# Side-chain replacements in a nanobody against ribosomal protein bS16

An asparagine sits where a helix gives way to the short, proline-rich tail of the target, bacterial small ribosomal subunit protein bS16. The site around it combines helical leucines with a strand flanked by aspartates. All structures and effects on binding described here were computed, not measured.

Target sequence: MAVRIRLARIGGKKQPSYRIIVTDSENINLSNHLEQIGFYNPRAEKDNIKIDLAKYDNWIKKGAKPTETVATLIKALRRANPPA

Starting nanobody sequence: QVQLQESGGGLVQAGGSLRLSCAASGGSSRLESAGWFRQAPGKEREFVAASRRLSGSTYYADSVRGRFTISRDNAKNTVYLEMNSLKPEDTAVYYCAADTYLTNGELPRIKFDFWGQGTQVTVSS

Backbone model:
């Protein structure tokens, strides 16, 4: 079982936006996903990344592998929310 | 489906104190942001206080800073608002609000997805 966490496009060419989804990479139908855990809007200046971090962490514990792009978004989100 | 239930409202004399509680249930995700809003009769709903789970950051409206304290008990999935030195102008319905998404937005601009039913706070002169 090769579980990935990746972006799935939901906007048009001129207004791209993305869901952050958990998928089984062995499934040839990439629109078929296990769970949606966030959103990313690259056109927005601020407040453009939203992630259910509890769900993300649980999937990582189960062996899910984020794409490089998703890993970059997680880093950006954590930098905007430094631990106390 | 996250559900929020406020408690602790009531009638108190000016200068008094109240502690509001907001219990969260029904969700599998933790509350990344939680806060309090209030609405007085004939006025728009206004922000009171909010906190972020991960950073512990808090933010208060100027009208309550120094008098109100927001806190959390993450083990009980509960958010509190300690209200001291209450004034008649604090009279309002107080709403708990929360979000399960961590965002790179700023308090109080974060849109909150979940809302409680509200609890009445009345401060008599």
């Amino acid at each position: 079982m090769a579980v990935r966490i990746r972006l799935a496009r939901i906007g048009g060419k001129k207004q791209p936006s993305y869901r952050i989804i958990v998928t089984d990479s062995e499934n040839i139908n990439l629109s078929n996903h296990l769970e949606q855990i966030g959103f990313y809007n690259p056109r927005a200046e601020k407040d453009n990344i939203k992630i259910d971090l509890a769900k993300y962490d649980n999937w990582i514990k189960k062996g899910a592998k984020p794409t490089e792009t998703v890993a970059t978004l997680i880093k950006a989100l954590r930098r905007a929310n430094p631990p106390a | 489906q996250v559900q929020l239930q406020e408690s602790g409202g009531g009638l108190v004399q000016a200068g008094g104190s109240l502690r509001l509680s907001c219990a969260a249930s029904g969700g599998s995700s933790r509350l990344e942001s939680a806060g309090w809003f209030r609405q007085a009769p004939g006025k728009e709903r206004e922000f009171v206080a909010a906190s972020r789970r991960l950073s512990g950051s808090t933010y208060y409206a100027d009208s309550v800073r120094g008098r109100f304290t927001i806190s959390r008990d993450n083990a009980k999935n509960t958010v509190y608002l300690e209200m001291n030195s209450l004034k008649p102008e604090d009279t309002a319905v107080y709403y708990c609000a929360a979000d399960t998404y961590l965002t790179n937005g700023e308090l109080p601009r974060i849109k909150f997805d979940f809302w409680g039913q509200g609890t009445q706070v009345t401060v008599s002169s």

Numbering runs sequentially along each chain, not by an antibody scheme. In the starting model, the binder's CDR2 reached that asparagine, target N81, while CDR3 lay along the target's I49–I51 strand and CDR1 met target D52, A54 and D57. Each mutant was built from and compared with the reference, the best design so far. All replacements were in the binder.

## R30S + E106D

With R30S + E106D, the modelled interface deteriorated. In CDR1, R30 had rested against target A54 and formed a salt bridge with D57; the short, neutral serine kept neither contact. D106 in CDR3 gained a salt bridge to target K46, apparently too little compensation.

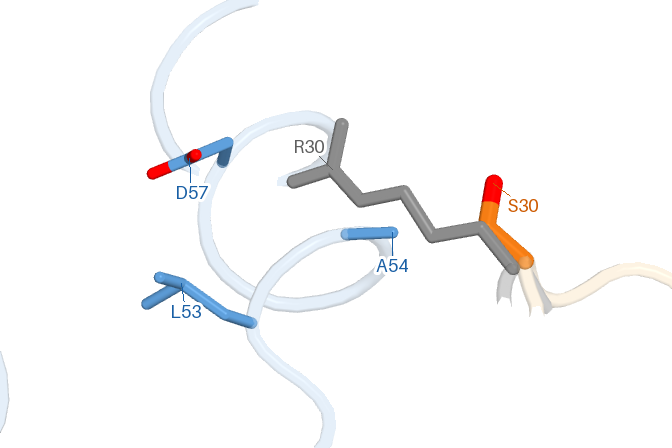
R30S near target L53, A54 and D57, with the old side chain gray, the new one orange and target residues blue. The close-ups each come from a single predicted structure, whose polar contacts are dashed; the text counts only contacts that most of the models share.

## T103D + N104T

T103D + N104T caused a large deterioration in the modelled interface. In CDR3, T103 had lain against target K50, and N104 had hydrogen-bonded to the backbone of N48 and I49. The binder now sat differently, with D103 beside target R6, L7, T67 and T69 and T104 lacking a stable partner. Threonine may have been too short to replace asparagine's bonds.

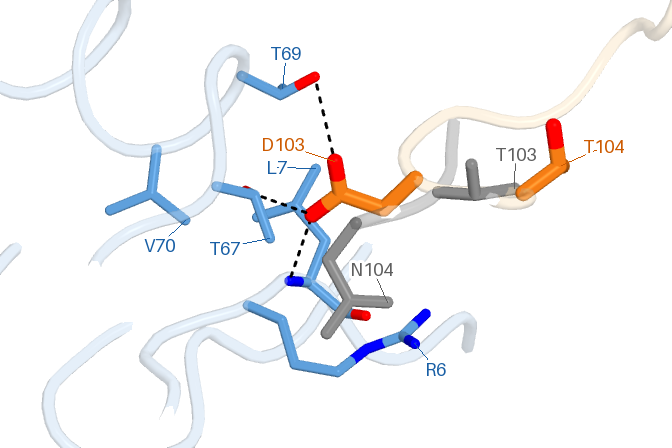
T103D + N104T near target R6, L7, T67 and T69, with the old binder superimposed on the mutant's pose.

## Y101R + L102Y

The modelled interface deteriorated sharply with Y101R + L102Y, and the binder could not be placed reliably. Y101 had covered target F39 and K50–D52, while L102 had paired with the I51 backbone and contacted L77 and N81. A positive charge beside target K50, or a bulky hydroxyl-bearing ring beside L77, could have been responsible.

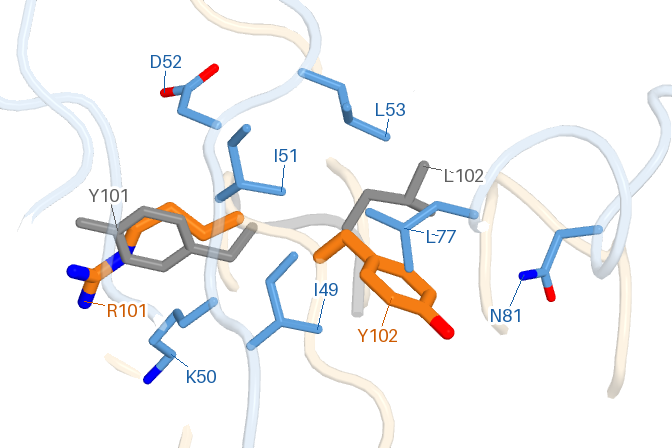
Y101R + L102Y beside target I49–L53, L77 and N81.

## Y101M + L102F

Y101M + L102F left the modelled interface essentially unchanged. M101 lost target F39 but kept K50–D52, and F102 preserved the backbone bond while reaching I49 and L53. Elsewhere, binder R52 and T103 lost their hydrogen bonds to target N81, while binder L54 and E106 gained contacts. Nonpolar side chains seemed acceptable here, but the reference stayed.

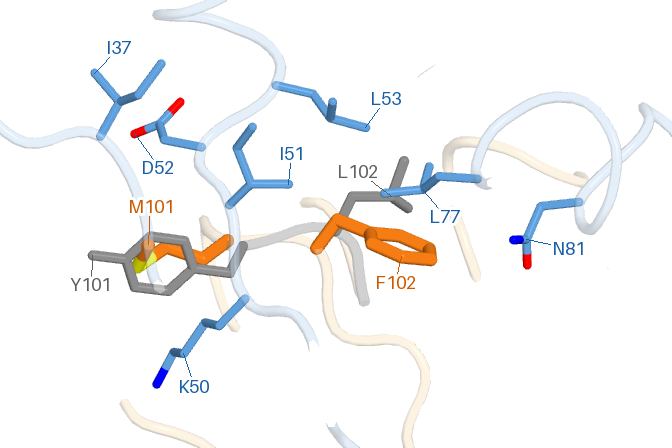
Y101M + L102F beside target K50–L53, L77 and N81.

## R30L + E32Y

Under R30L + E32Y, both in CDR1, the modelled interface deteriorated. Y32 settled against target L53, which glutamate had only grazed, but L30 lost the D57 salt bridge and most contact with A54. In this reference, the added nonpolar contact apparently did not repay that loss.

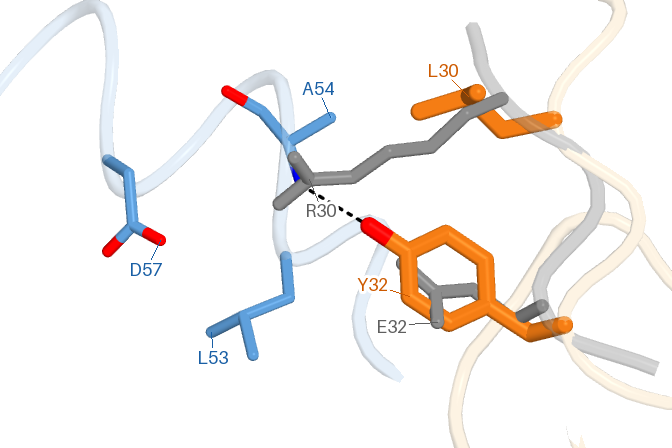
R30L + E32Y near target L53, A54 and D57.

## R52T + G105P

R52T + G105P brought a severe deterioration of the modelled interface, leaving no dependable placement. R52 in CDR2 had hydrogen-bonded to target N81, and G105 in CDR3 had brushed D47. Proline restricts the backbone far more than glycine and may have distorted the loop beside binder N104.

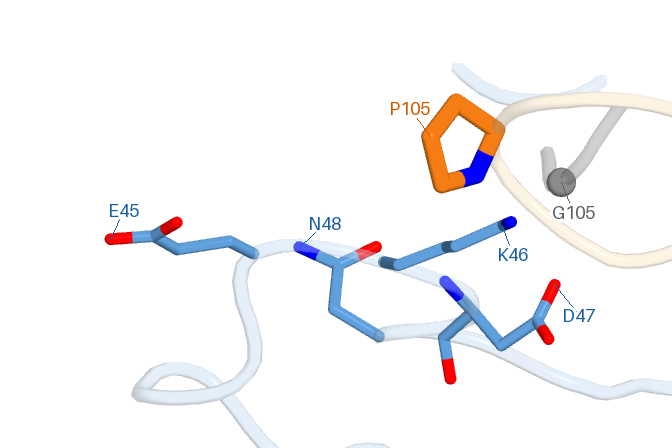
G105P near target E45–N48.

## R30S + T100K

The modelled interface deteriorated with R30S + T100K. Serine again gave up the salt bridge to target D57. In CDR3, T100 had lightly touched target I51 and D52, whereas K100 came close to the like-charged K55. Both changes plausibly cost more than a new salt bridge from binder E106 to target K46 returned.

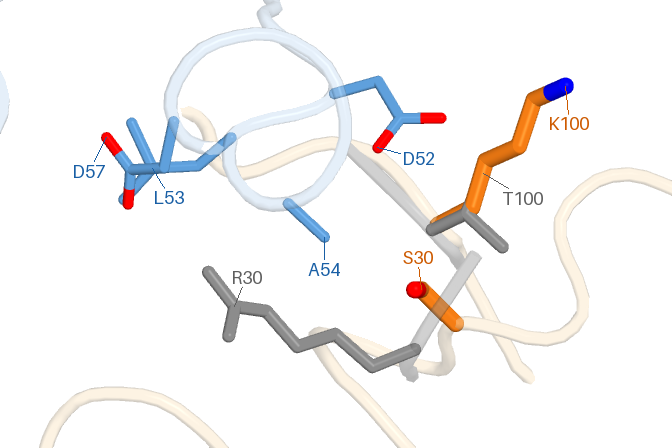
R30S + T100K near target D52–A54 and D57.

## S29Q + Y101K

After S29Q + Y101K, the modelled interface deteriorated greatly and the binder's position became uncertain. S29 in CDR1 had hydrogen-bonded to target D52, a spacing that the longer glutamine might not match. K101 also replaced a broad ring with a positive charge near target K50.

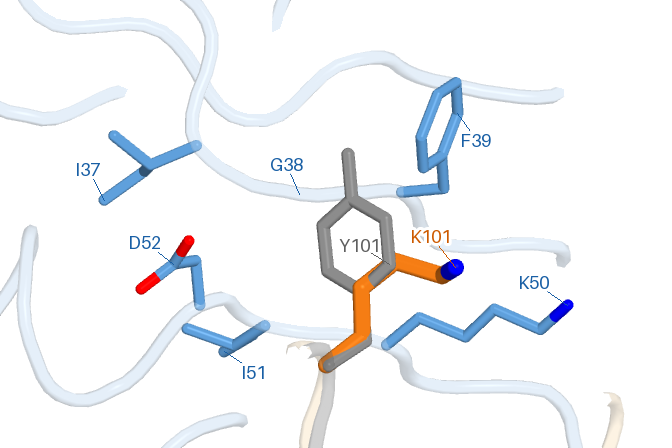
Y101K beside target F39 and K50–D52, with the mutant superimposed on the reference pose.

## L54F + G56A

With L54F + G56A, both in CDR2, the modelled interface improved, and this mutant became the reference. Leucine had contacted only target N81, but phenylalanine also reached L53 and R78, probably because its broad ring could span the helical surface. A56, like glycine, merely brushed target A84.

Binder S55 gained contact with target N81 and a backbone bond to A84, and binder L102 reached L53, although binder R30 lost its salt bridge. The ring seemed the likelier cause of the improvement, but it was not tested alone.

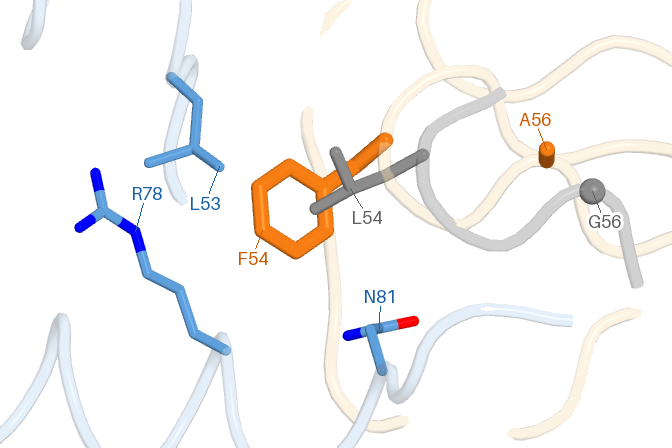
L54F + G56A, with target L53, R78 and N81.

## F54Y + N104V

F54Y + N104V made the modelled interface deteriorate. Y54 kept the same neighbors as phenylalanine. V104 added contact with target L77 and A80 but lost asparagine's hydrogen bonds to D47–I49, although binder T103 picked up one to D47. The pattern suggested that polar bonding at position 104 mattered more than extra nonpolar contact.

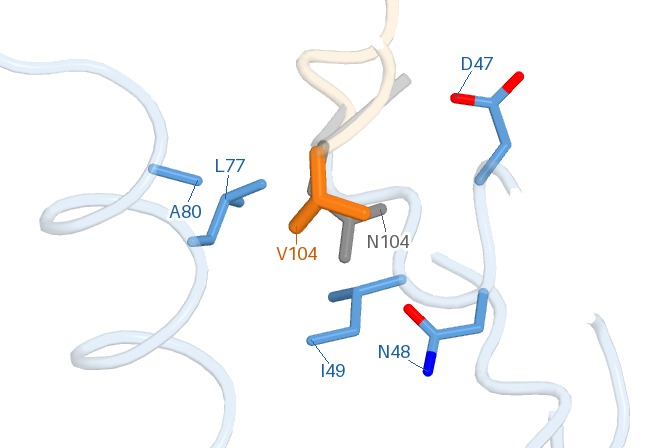
N104V beside target D47–I49, L77 and A80.

## Y101K + N104A

A steep deterioration of the modelled interface followed Y101K + N104A, with no trustworthy pose. Lysine again displaced the ring lying on the target strand, and alanine had no amide to bond with target D47–I49. Together they probably weakened CDR3's hold at separate points.

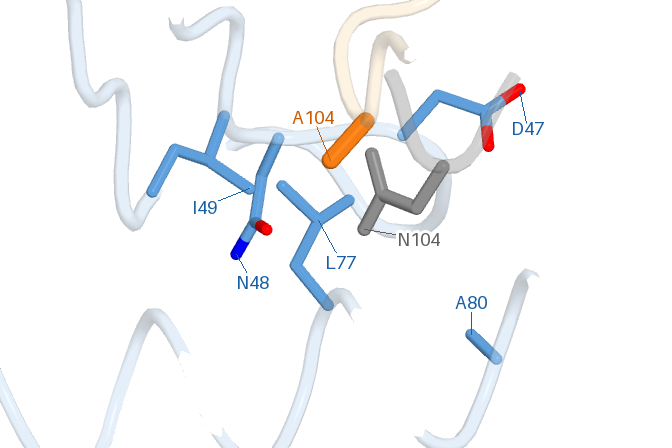
N104A beside target D47–I49, L77 and A80.

## S55G + D113S

The modelled interface deteriorated drastically with S55G + D113S, and the placement was unresolved. S55 had contacted target N81 and bonded to the A84 backbone; D113 in CDR3 had only skimmed K50. Glycine can make the same backbone bond, so the contacts hardly explained so large an effect, though CDR2 may have become too flexible.

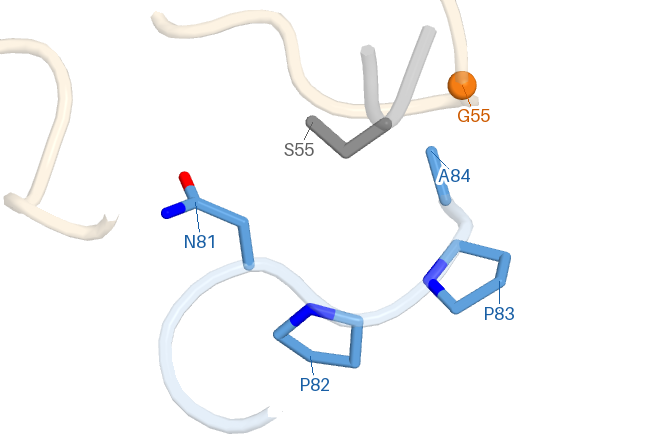
S55G beside target N81–A84, with the mutant superimposed on the reference pose.

## R30A + R52Y

R30A + R52Y improved the modelled interface and was carried forward as the reference. R30 had already lost its target contacts, and alanine just grazed target A54. Y52 gave up arginine's hydrogen bond to target N81 and found no lasting partner.

The gains lay in CDR3, where R109 now hydrogen-bonded to target N81 and D113 formed a salt bridge with K50. Meanwhile, binder S55 lost contact with target N81, and binder L102 with L53. The benefit was therefore probably indirect and could not be assigned to either replacement.

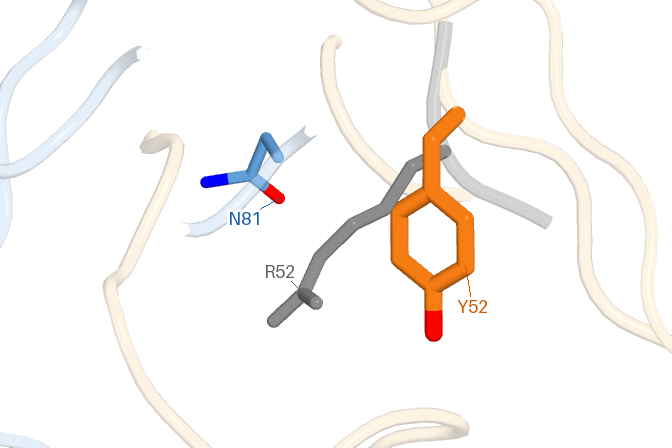
R52Y near target N81.

## A30R + L102H

With A30R + L102H, the modelled interface deteriorated heavily and no convincing pose remained. Earlier references had tolerated arginine at position 30, so suspicion fell on H102. Its polar ring may have been a poor substitute for leucine against target L77.

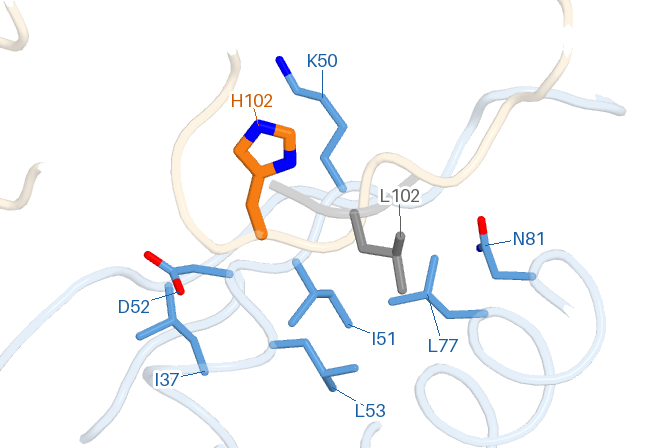
L102H near target I51, L53, L77 and N81, with the mutant superimposed on the reference pose.

## F54N + D113L

F54N + D113L produced a major deterioration in the modelled interface. The small, polar N54 left target L53, R78 and N81 and only skimmed P83 and A84, while L113 lost the K50 salt bridge. Binder S55 lost its bond to target A84. Binder E32 bonded to the target's A54 backbone but approached the like-charged D52. Losing both ring and charge pair probably outweighed that bond.

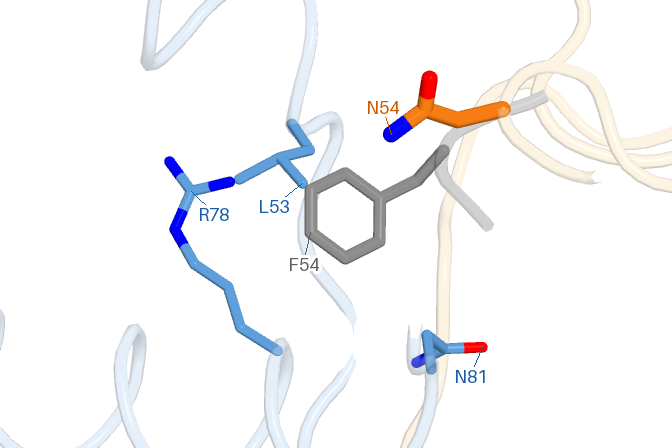
F54N near target L53, R78 and N81.

## R53D + N104R

The modelled interface deteriorated profoundly with R53D + N104R, leaving the binder without a credible position. R53 in CDR2 had leaned on target A54, and aspartate both shortened it and reversed its charge. R104 may have been too long to reproduce asparagine's bonds to target N48 and I49, despite the acidic D47 nearby.

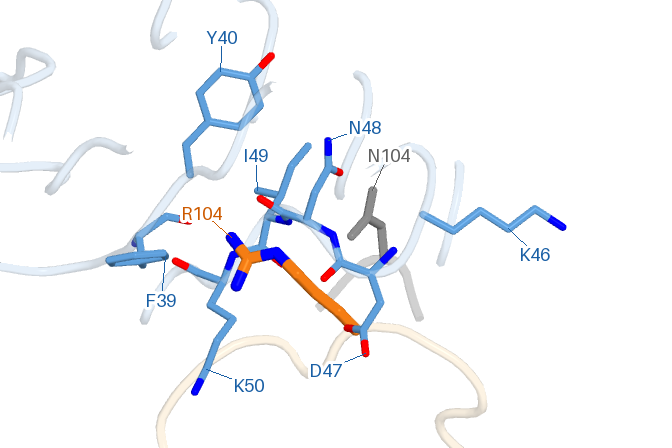
N104R beside target K46–K50, with the mutant superimposed on the reference pose.

## S28N + Y101H

S28N + Y101H also led to a large deterioration of the modelled interface and an unreliable placement. S28 in CDR1 had hydrogen-bonded to target K55, and asparagine may have altered that geometry. H101 retained a ring, but perhaps one too small and polar to cover target K50–D52.

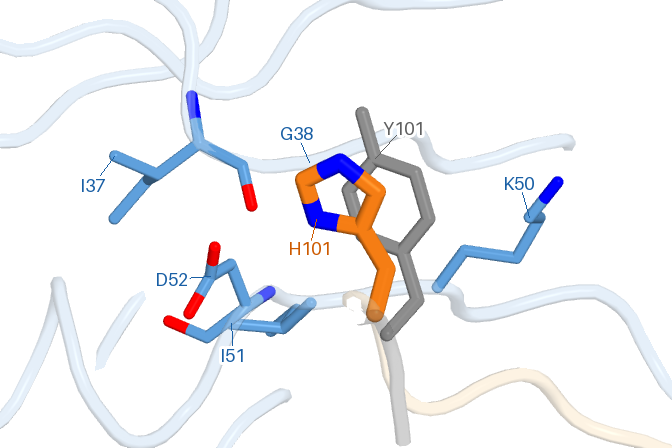
Y101H beside target K50–D52, with the mutant superimposed on the reference pose.

## F54R + L102M

Following F54R + L102M, the modelled interface deteriorated. M102 kept leucine's contacts and added target L53. R54 lost L53 and bonded to the target backbone at N81 and A84, but lay near the like-charged R78, and binder S55 lost its own A84 bond. Repulsion and the missing ring were the likelier causes.

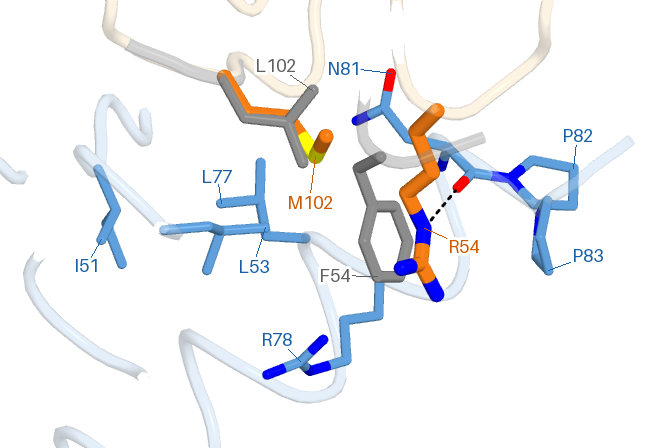
F54R + L102M among target I51, L53, L77, R78 and N81–P83.

## S29G + T103L

S29G + T103L left the modelled interface greatly deteriorated, with no well-defined pose. Glycine removed the hydroxyl that had probably supplied the bond to target D52. Leucine may have crowded the place where T103 had lain against target K50 and bonded through its backbone to N81.

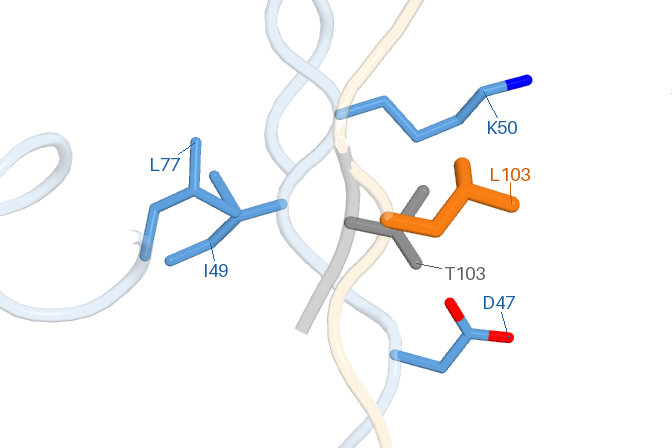
T103L near target D47, I49, K50 and L77, with the mutant superimposed on the reference pose.

## The design carrying R30A + R52Y + L54F + G56A

This was the best design overall. Its modelled interface was greatly improved over the start and was predicted with confidence.

Final nanobody sequence: QVQLQESGGGLVQAGGSLRLSCAASGGSSALESAGWFRQAPGKEREFVAASYRFSASTYYADSVRGRFTISRDNAKNTVYLEMNSLKPEDTAVYYCAADTYLTNGELPRIKFDFWGQGTQVTVSS

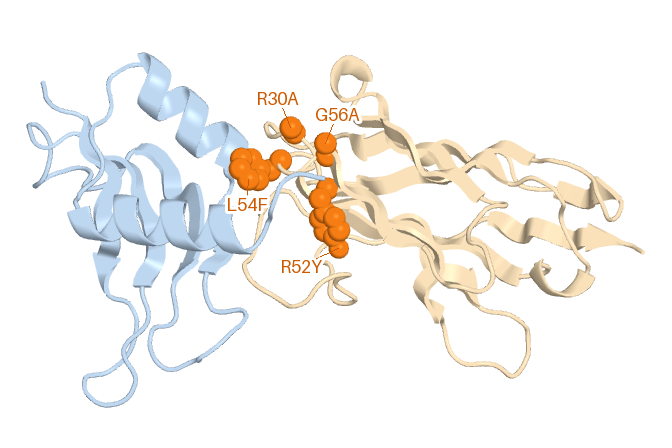
The whole final complex, with the target pale blue, the binder pale orange and side chains differing from the start as orange spheres.

Because replacements came in pairs, the preferences at single positions remained inferences. The predictions favored a CDR3 that followed the target strand, with tyrosine at binder position 101 over target K50–D52 and leucine at 102 bonding to the I51 backbone beside L77. Methionine and phenylalanine, respectively, were tolerated together there. Threonine at 103 lay against target K50, and asparagine at 104 supplied hydrogen bonds to N48 and I49.

In CDR2, the predictions favored phenylalanine at 54 across target L53, R78 and N81, with serine at 55 meeting the tail's backbone. Polar support came from binder S28 to target K55, S29 to D52, R109 to N81 and D113 to K50. Binder position 30 could be small once its salt bridge had gone.

The predictions disfavored positive side chains at binder positions 54, 100 and 101, close to the target's own positive charges. They also argued against polar rings at 102, replacing T103 or N104, and introducing glycine or proline at the loop positions tried.